# Antibody substitutions against a cupin domain

The target is a cupin type-2 domain-containing protein from Eubacteriales.

Target sequence: MEIVNFLRQPAQIESVHGGEGLCRNCRVLGPESFDTPVRFLYYTVLPSGASFGEHTHGDDNEVYLVLEGSGLYSMNGEAASVEAGDVLINKPFAFHFLKNTGDSEMRVLVFEVYNR

Starting antibody Fv, with VH and VL each numbered sequentially: VH: QVQLPESGPRLVKPSETLSLTCSVSGESINSINKYWTWIRQHPGKGLEWIGNIISIGFANYSPSLKTRLTISIDTSKNQFYLRLNSATAADTAVYYCARLGLVRLSDDHEGLAMDVWGQGTTVTVSS VL: DIVMTQSPLSLPVTPGEPASISCRSSQSLEVSPGYAMVDWYLQKPGQSPQLLIYLLSNRFSGVPDRFSGSGSGTYFTLKISRVEAEDVGVYYCMQALEAPLTFGQGTKVEIK

Structure prediction before any mutation:
């Protein structure tokens, strides 16, 4: 039985994909924790005005779960405002970006699933 | 056929604002899945990405230029713009506009590449 | 920022012979098996750059099949199987993994 509390895991204070500001970025689970094609699970806290820089992934889906806060999200040049409860799906090879545009911290779970 | 002619003053005085226009023809600049991009090339040097903008007006900037740089878009004129404040001789370059657009990777997938470039415009910053 | 380093910076060639240009990135550009976020551009004399190769090995529309891209991790290669006179110019690799997008220094290919 493996139980991990992501609120109690150590985090790195770092720029995420060359974005603005410094985020608390926690690699909660890696591929070693999964028998299926789930690559990782991250918990990331973006201070107000911080962002995940514009970047891409390979042949996979990456999912952002917005737990708290609000922001601006874009995928392949299409943008939308996002808020807590939103689930954002980054398509294979898509260039994407997320910014905390709110006044408080934005809290996001991130996981990635390989295609087949 | 999509074309991206650049235009603007060829000579800019130090401390003034460098301003350029990219006029998009053959396509609406309001189309989705496009990054309207500025690239520059210093004399005898390589290419430098400056920044881009999407149709709703959200822009990204090179960190080295961010404090002086504004990129904007006017969808009614089918144009996007570069403004670089406080110009110096180090800003002398050929400036290109380019489209970062979707290219086919496979039947089910697409990627992004700079598939259309303007002809370039030379800007000299000198007194 | 991801640094792209090209080698060689100058490449004199004889028409009909193969040519090879390498590009090294400061971090891995590999995103999936067979996919890396590296593009190749050619700037012919007096012209603007043009796309040759995207996402490691994909030839852009209209690019002759004598051009090929390969590599993995942090090391990438553009090959020209038989150089033609029209292939002269400056070749650039570019990483497309994350903003700011960054180019190599360029490789000038010219007839010797």
């Amino acid at each position: 039985m493996e139980i991990v509390n992501f609120l109690r895991q150590p985090a790195q204070i770092e720029s995420v994909h060359g974005g603005e500001g410094l985020c608390r970025n926690c690699r909660v689970l890696g591929p070693e924790s999964f028998d299926t094609p789930v690559r990782f699970l991250y918990y990331t806290v973006l201070p107000s005005g911080a962002s995940f820089g514009e970047h891409t992934h390979g042949d996979d889906n990456e999912v952002y779960l917005v737990l708290e806060g609000s922001g601006l999200y874009s995928m392949n040049g299409e943008a939308a405002s996002v808020e807590a409860g939103d689930v954002l799906i980054n398509k294979p090879f898509a260039f994407h970006f997320l910014k905390n545009t709110g006044d408080s911290e934005m809290r996001v779970l991130v996981f990635e699933v390989y295609n087949r | 056929q999509v074309q991206l002619p650049e235009s603007g003053p060829r000579l800019v005085k130090p401390s003034e604002t460098l301003s350029l226009t990219c006029s998009v023809s053959g396509e609406s600049i309001n189309s989705i899945n496009k990054y309207w991009t500025w690239i520059r090339q210093h004399p005898g040097k390589g290419l430098e990405w400056i920044g881009n903008i999407i149709s709703i007006g959200f822009a990204n900037y090179s960190p080295s230029l961010k404090t002086r740089l504004t990129i904007s878009i006017d969808t009614s004129k089918n144009q996007f713009y570069l403004r670089l404040n406080s110009a110096t001789a180090a800003d002398t370059a050929v400036y290109y506009c380019a489209r970062l657009g979707l290219v086919r990777l496979s039947d089910d997938h697409e990627g992004l590449a700079m598939d259309v470039w303007g002809q370039g415009t030379t800007v000299t910053v000198s007194s | 920022d991801i640094v792209m380093t090209q080698s060689p910076l100058s490449l004199p060639v004889t028409p009909g012979e193969p040519a090879s240009i390498s590009c090294r990135s400061s971090q891995s550009l590999e995103v999936s098996p067979g996919y890396a976020m590296v593009d190749w551009y050619l700037q012919k004399p007096g012209q603007s750059p043009q796309l040759l190769i995207y996402l490691l090995s994909n030839r852009f529309s209209g690019v002759p099949d004598r051009f090929s891209g390969s590599g993995s991790g942090t090391y990438f290669t553009l090959k020209i199987s038989r150089v033609e006179a029209e292939d002269v110019g400056v070749y650039y690799c570019m990483q497309a993994l994350e903003a700011p997008l960054t180019f190599g220094q360029g490789t000038k290919v010219e007839i010797k």

All structures and binding effects described here are computed, not measured.

## The surface around target E54, F95 and F97

Q: What does VH Y35E, in CDR-H1, do?

A: Predicted binding is greatly reduced. The tyrosine lies against target E54, N76, G77 and F95, hydrogen-bonding to E54 and the G77 backbone. The glutamate cannot be placed reliably. Losing the ring and bringing an acid near target E54 are both plausible costs.

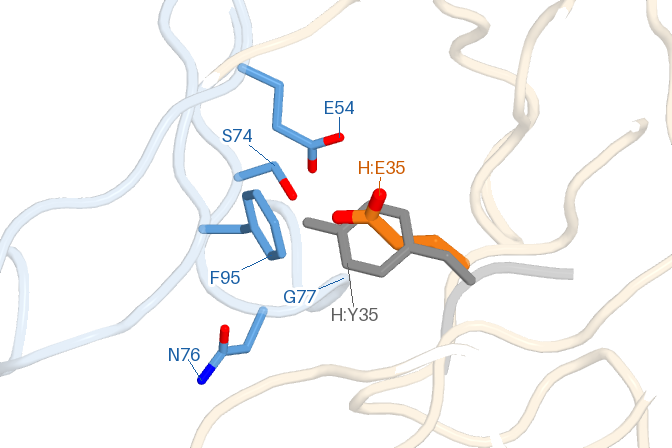
VH Y35E, with the old side chain gray, the new one orange, and target E54, N76, G77 and F95 blue. Each close-up shows one of several predicted models, with close polar atoms joined by dashes; a bond that most other predictions lack is treated as absent in the text.

Q: How does VH N60T + VL A96F, in CDR-H2 and CDR-L3, fare?

A: It is predicted to bind better and becomes the current lead. Both original residues only graze the target, whereas threonine rests against target E54 and phenylalanine meets the F95 ring. Either may help by filling space.

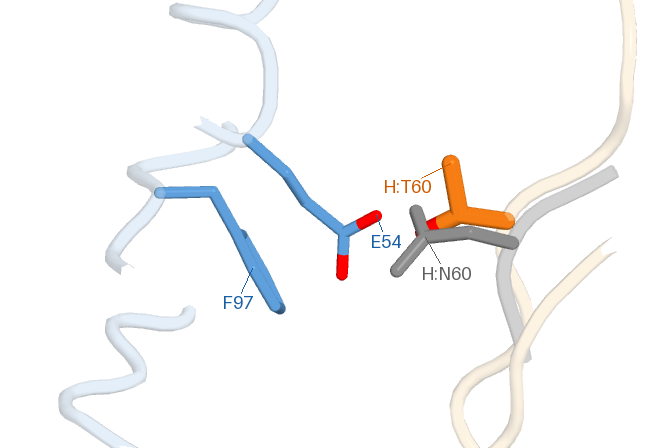
VH N60T beside target E54 and F97.

Q: What follows from VH K34R + VH F58Y, in CDR-H1 and CDR-H2?

A: The pair is superior by the score and is kept. Arginine, like lysine, only brushes target N76 and G77, and either ring lies against target L72, F97 and K99. A backbone hydrogen bond appears between VL F96 and target T56, but contacts at the substituted sites do not explain the gain.

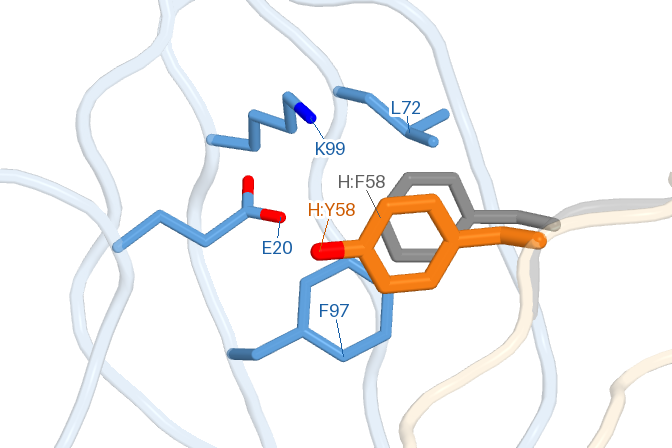
VH F58Y with target L72, F97 and K99.

Q: What about aspartate in CDR-H1, VH Y35D?

A: It comes out far behind in the prediction. The ring's contacts with target E54, G77 and F95 give way to a carboxylate close to E54, and VH T60 loses its hold on that glutamate too. Both acids tried here suggest that trading the ring for a negative charge is costly.

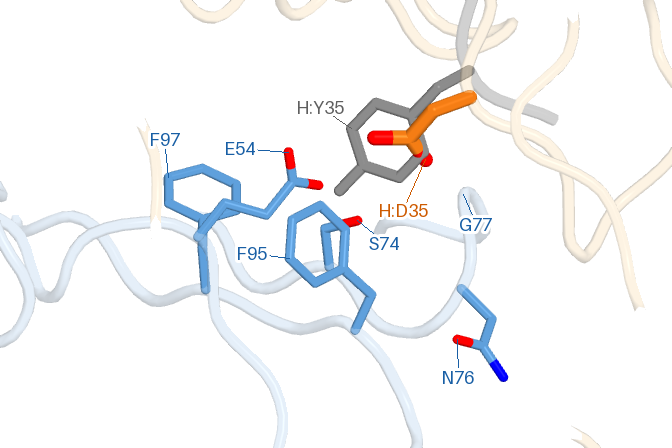
VH Y35D near target E54, G77 and F95.

## The target's loops at H55–G58, N76 and F93

Q: Where does VH L102V + VL E98S, in the CDR3 loops, rank?

A: It is inferior by the score. Valine gives up leucine's faint contact with target N76, while serine still touches target H55. Hydrogen bonds from other binder residues to target E54, T56 and N76 vanish, so the cost may be indirect.

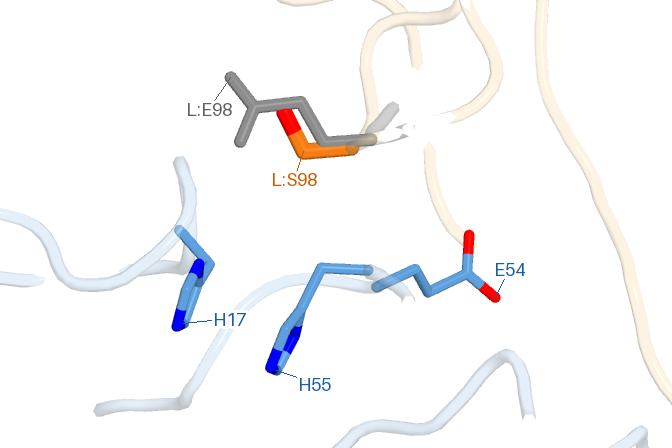
VL E98S with target H17, E54 and H55.

Q: What happens with VH G111R, in CDR-H3?

A: Predicted binding is improved, and the arginine joins the current lead. Glycine hardly reaches target F93, but arginine lies against it. A long side chain ending in a flat, positive group suits an aromatic ring, which probably outweighs losing the backbone hydrogen bond between VL F96 and target T56.

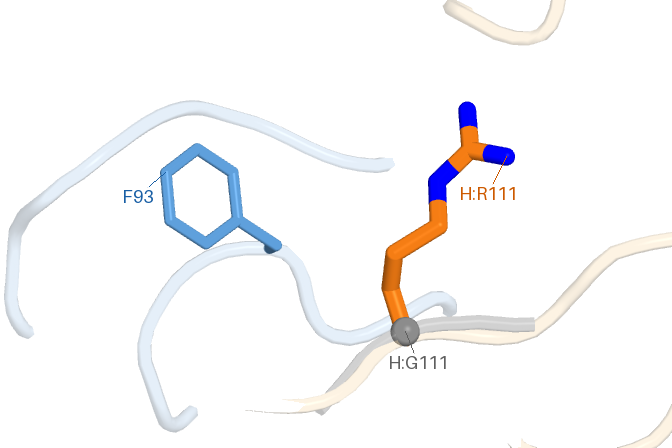
VH G111R next to target F93.

Q: And VH Y58F + VH R111E, in CDR-H2 and CDR-H3?

A: This design is much less likely to bind, by the model. Phenylalanine retains contact with target L72, F97 and K99, whereas glutamate scarcely meets target F93. That points to the loss of arginine, although this step does not separate it from the missing hydroxyl.

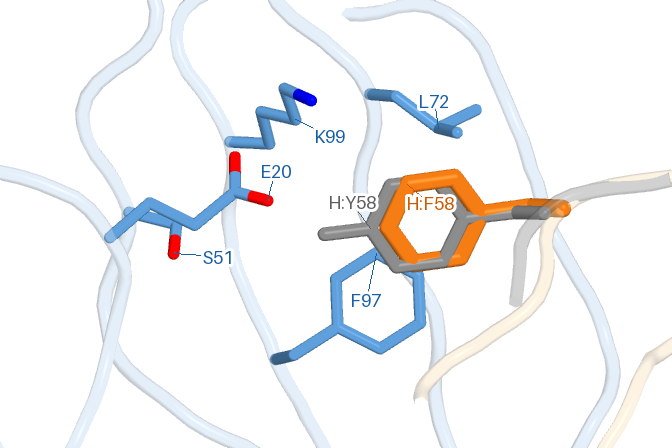
VH Y58F among target E20, L72, F97 and K99.

Q: What is the effect of VH T60S + VL F96A, in CDR-H2 and CDR-L3?

A: The pair is predicted to bind worse. Serine preserves the hydrogen bond to target E54 but lacks threonine's methyl group and its close fit. Alanine no longer reaches target F95. Both sites lose packing, which the hydrogen bond apparently cannot make up for.

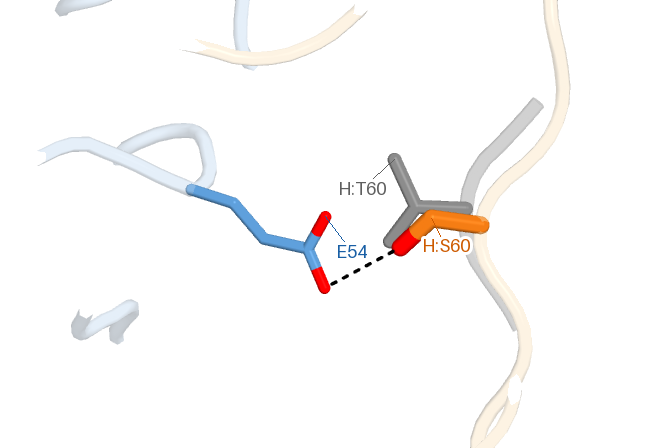
VH T60S beside target E54.

Q: How does VL M37Q + VL A99S, in CDR-L1 and CDR-L3, compare?

A: It comes out ahead in the prediction and is carried forward. Glutamine keeps methionine's contact with target T56 and adds hydrogen bonds to T56 and the H57 backbone. Serine keeps alanine's backbone pairing with target E54 and also hydrogen-bonds to its side chain. VL F96 and VL L97 gain backbone hydrogen bonds to target T56 as well. This polar stretch seems to suit neutral hydrogen-bonding partners.

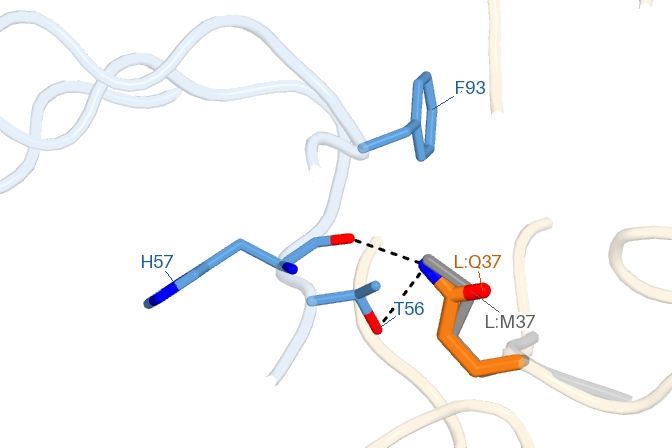
VL M37Q with target T56, H57 and F93.

## Target F95 and the surrounding rim

Q: What comes of VH L112A + VL F96S, in the CDR3 loops?

A: Predicted binding is sharply reduced. Leucine covers target N76 and F95, and phenylalanine covers target T56 and F95. Alanine makes no lasting contact and serine only a marginal one, while VL Q37 and VL L97 lose hydrogen bonds to target T56. The likely cause is that both chains withdraw hydrophobic cover from target F95 at once.

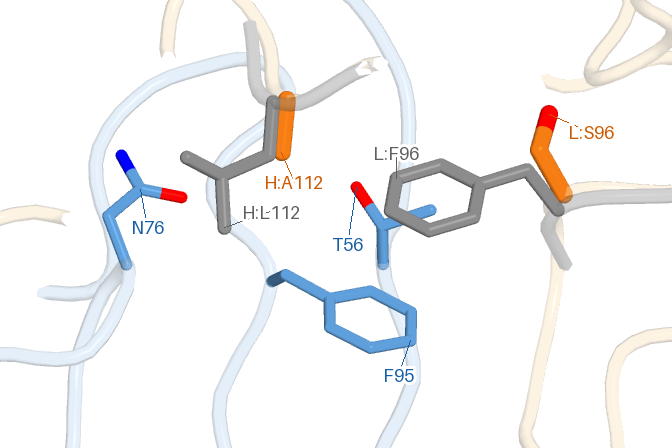
VL F96S and VH L112A around target T56, N76 and F95.

Q: What does VH L100M + VL V31G, in CDR-H3 and CDR-L1, do?

A: Predicted binding is essentially unchanged, so the current lead stays. Methionine loses leucine's slight touch on target F95, and glycine gives up valine's fit against target H57 and G58. Some hydrogen bonding to target T56 goes too. In possible compensation, VL S32 reaches target G58, and both it and VL P33 meet target Y114.

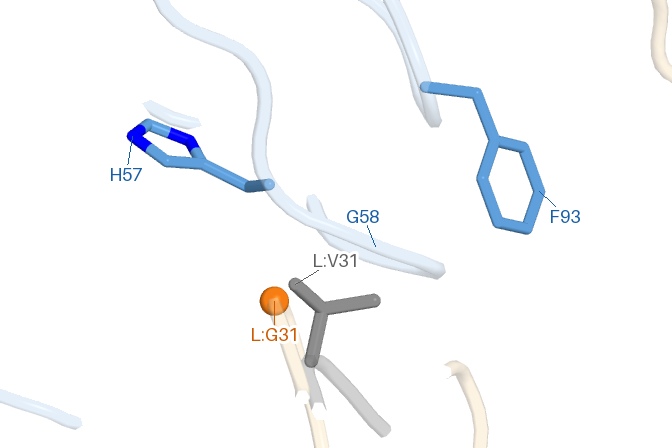
VL V31G near target H57, G58 and F93.

Q: How does VH I32L, in CDR-H1, fare?

A: It is about level by the score and is not adopted. Leucine settles against target E78, which isoleucine only skims. A hydrocarbon touching a charged residue may simply be worth little.

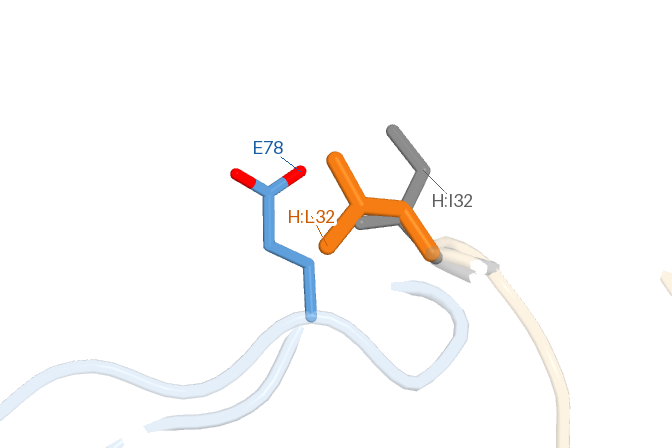
VH I32L beside target E78.

Q: What about VH Y35W + VH Y58P, in CDR-H1 and CDR-H2?

A: The design comes out behind in the prediction. Tryptophan keeps tyrosine's neighbors, adds target N76 and F97, and hydrogen-bonds to target E54. Proline still meets target L72 and F97 but loses K99, and VH I56 parts from target L72. Proline may disturb CDR-H2, though tryptophan's bulk could also carry a cost.

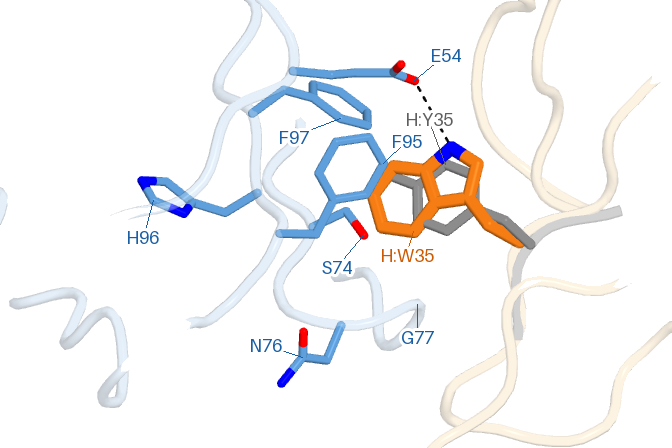
VH Y35W among target E54, N76, G77, F95 and F97.

## Target E54–G58 and the neighboring strands

Q: Where does VL V31I + VL L97N, in CDR-L1 and CDR-L3, rank?

A: It is inferior by the score. Isoleucine meets target H57 and G58 as valine does, and asparagine preserves leucine's backbone hydrogen bonds with target T56. VL S32 and VL Y35 even gain contact with target D59, so the contacts leave the decline unexplained.

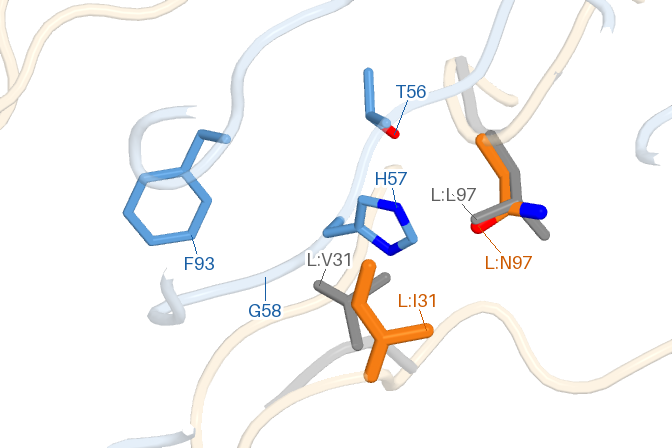
VL V31I and VL L97N with target T56, H57 and G58.

Q: What happens with VH L100W + VL F96Y, in the CDR3 loops?

A: By the model, binding is less likely. Tryptophan presses against target F95, which leucine only grazes. Tyrosine keeps phenylalanine's contact with that ring but exchanges target T56 for E54, while VH N52 and VH T60 lose their hydrogen bonds to E54. The added bulk may crowd this polar network.

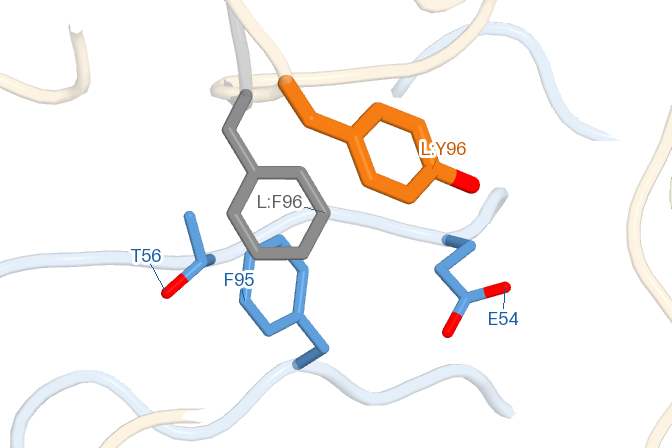
VL F96Y with target E54, T56 and F95.

Q: And VH Y58F + VH L102R, in CDR-H2 and CDR-H3?

A: Predicted binding is reduced. Phenylalanine keeps tyrosine's partners, and arginine finds no stable replacement for leucine's light touch on target N76. VH Y35 shifts from target E54 toward N76, and VH N33 loses its hydrogen bond to the N76 backbone. Either substitution could be responsible.

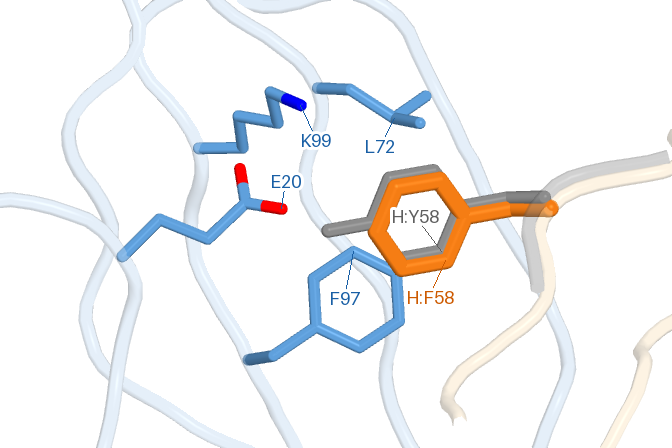
VH Y58F near target E20, L72, F97 and K99.

## The whole interface

The best design carries VH K34R + VH F58Y + VH N60T + VH G111R + VL M37Q + VL A96F + VL A99S, and it is predicted to bind far better than the start, with a confidently modelled interface.

Final sequence: VH: QVQLPESGPRLVKPSETLSLTCSVSGESINSINRYWTWIRQHPGKGLEWIGNIISIGYATYSPSLKTRLTISIDTSKNQFYLRLNSATAADTAVYYCARLGLVRLSDDHERLAMDVWGQGTTVTVSS VL: DIVMTQSPLSLPVTPGEPASISCRSSQSLEVSPGYAQVDWYLQKPGQSPQLLIYLLSNRFSGVPDRFSGSGSGTYFTLKISRVEAEDVGVYYCMQFLESPLTFGQGTKVEIK

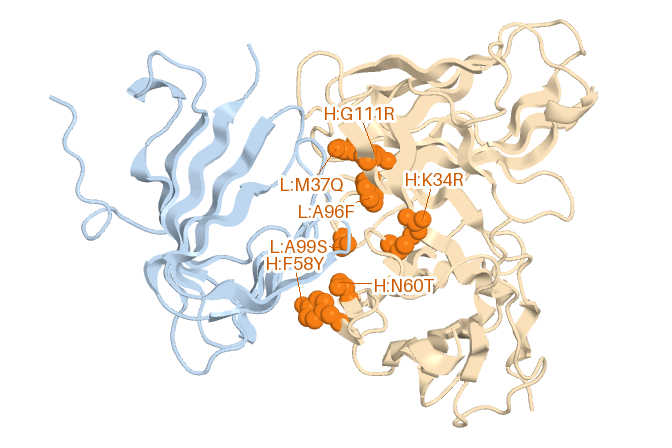
The final complex, with the target pale blue, the binder pale orange, and side chains that differ from the start as orange spheres.

The predictions favor covering the target's aromatic rings with substantial side chains. Target F95 takes the aromatic VH Y35 and VL F96 and the aliphatic VH L112. Target F97, with L72 and K99, takes a ring at VH 58, where tyrosine's advantage over phenylalanine is never isolated. Target F93, already flanked by VH L105, VH H109, VL Y35 and VL L55, favors arginine at VH 111, the only gain traced to a single substitution.

Along target E54–H57, the model prefers neutral hydrogen-bonding groups: VH N52, VH T60 and VL S99 for E54, and VL Q37 for T56 and H57, alongside backbone pairing from CDR-L3.

The predictions argue most directly against an acid at VH 35. Paired substitutions also caution against glutamate at VH 111, proline at VH 58, shrinking VH L112 and VL F96, and enlarging VH L100 and VL F96 together. Added contact appears most useful when it leaves the hydrogen bonds to target E54 and the cover on the rings intact.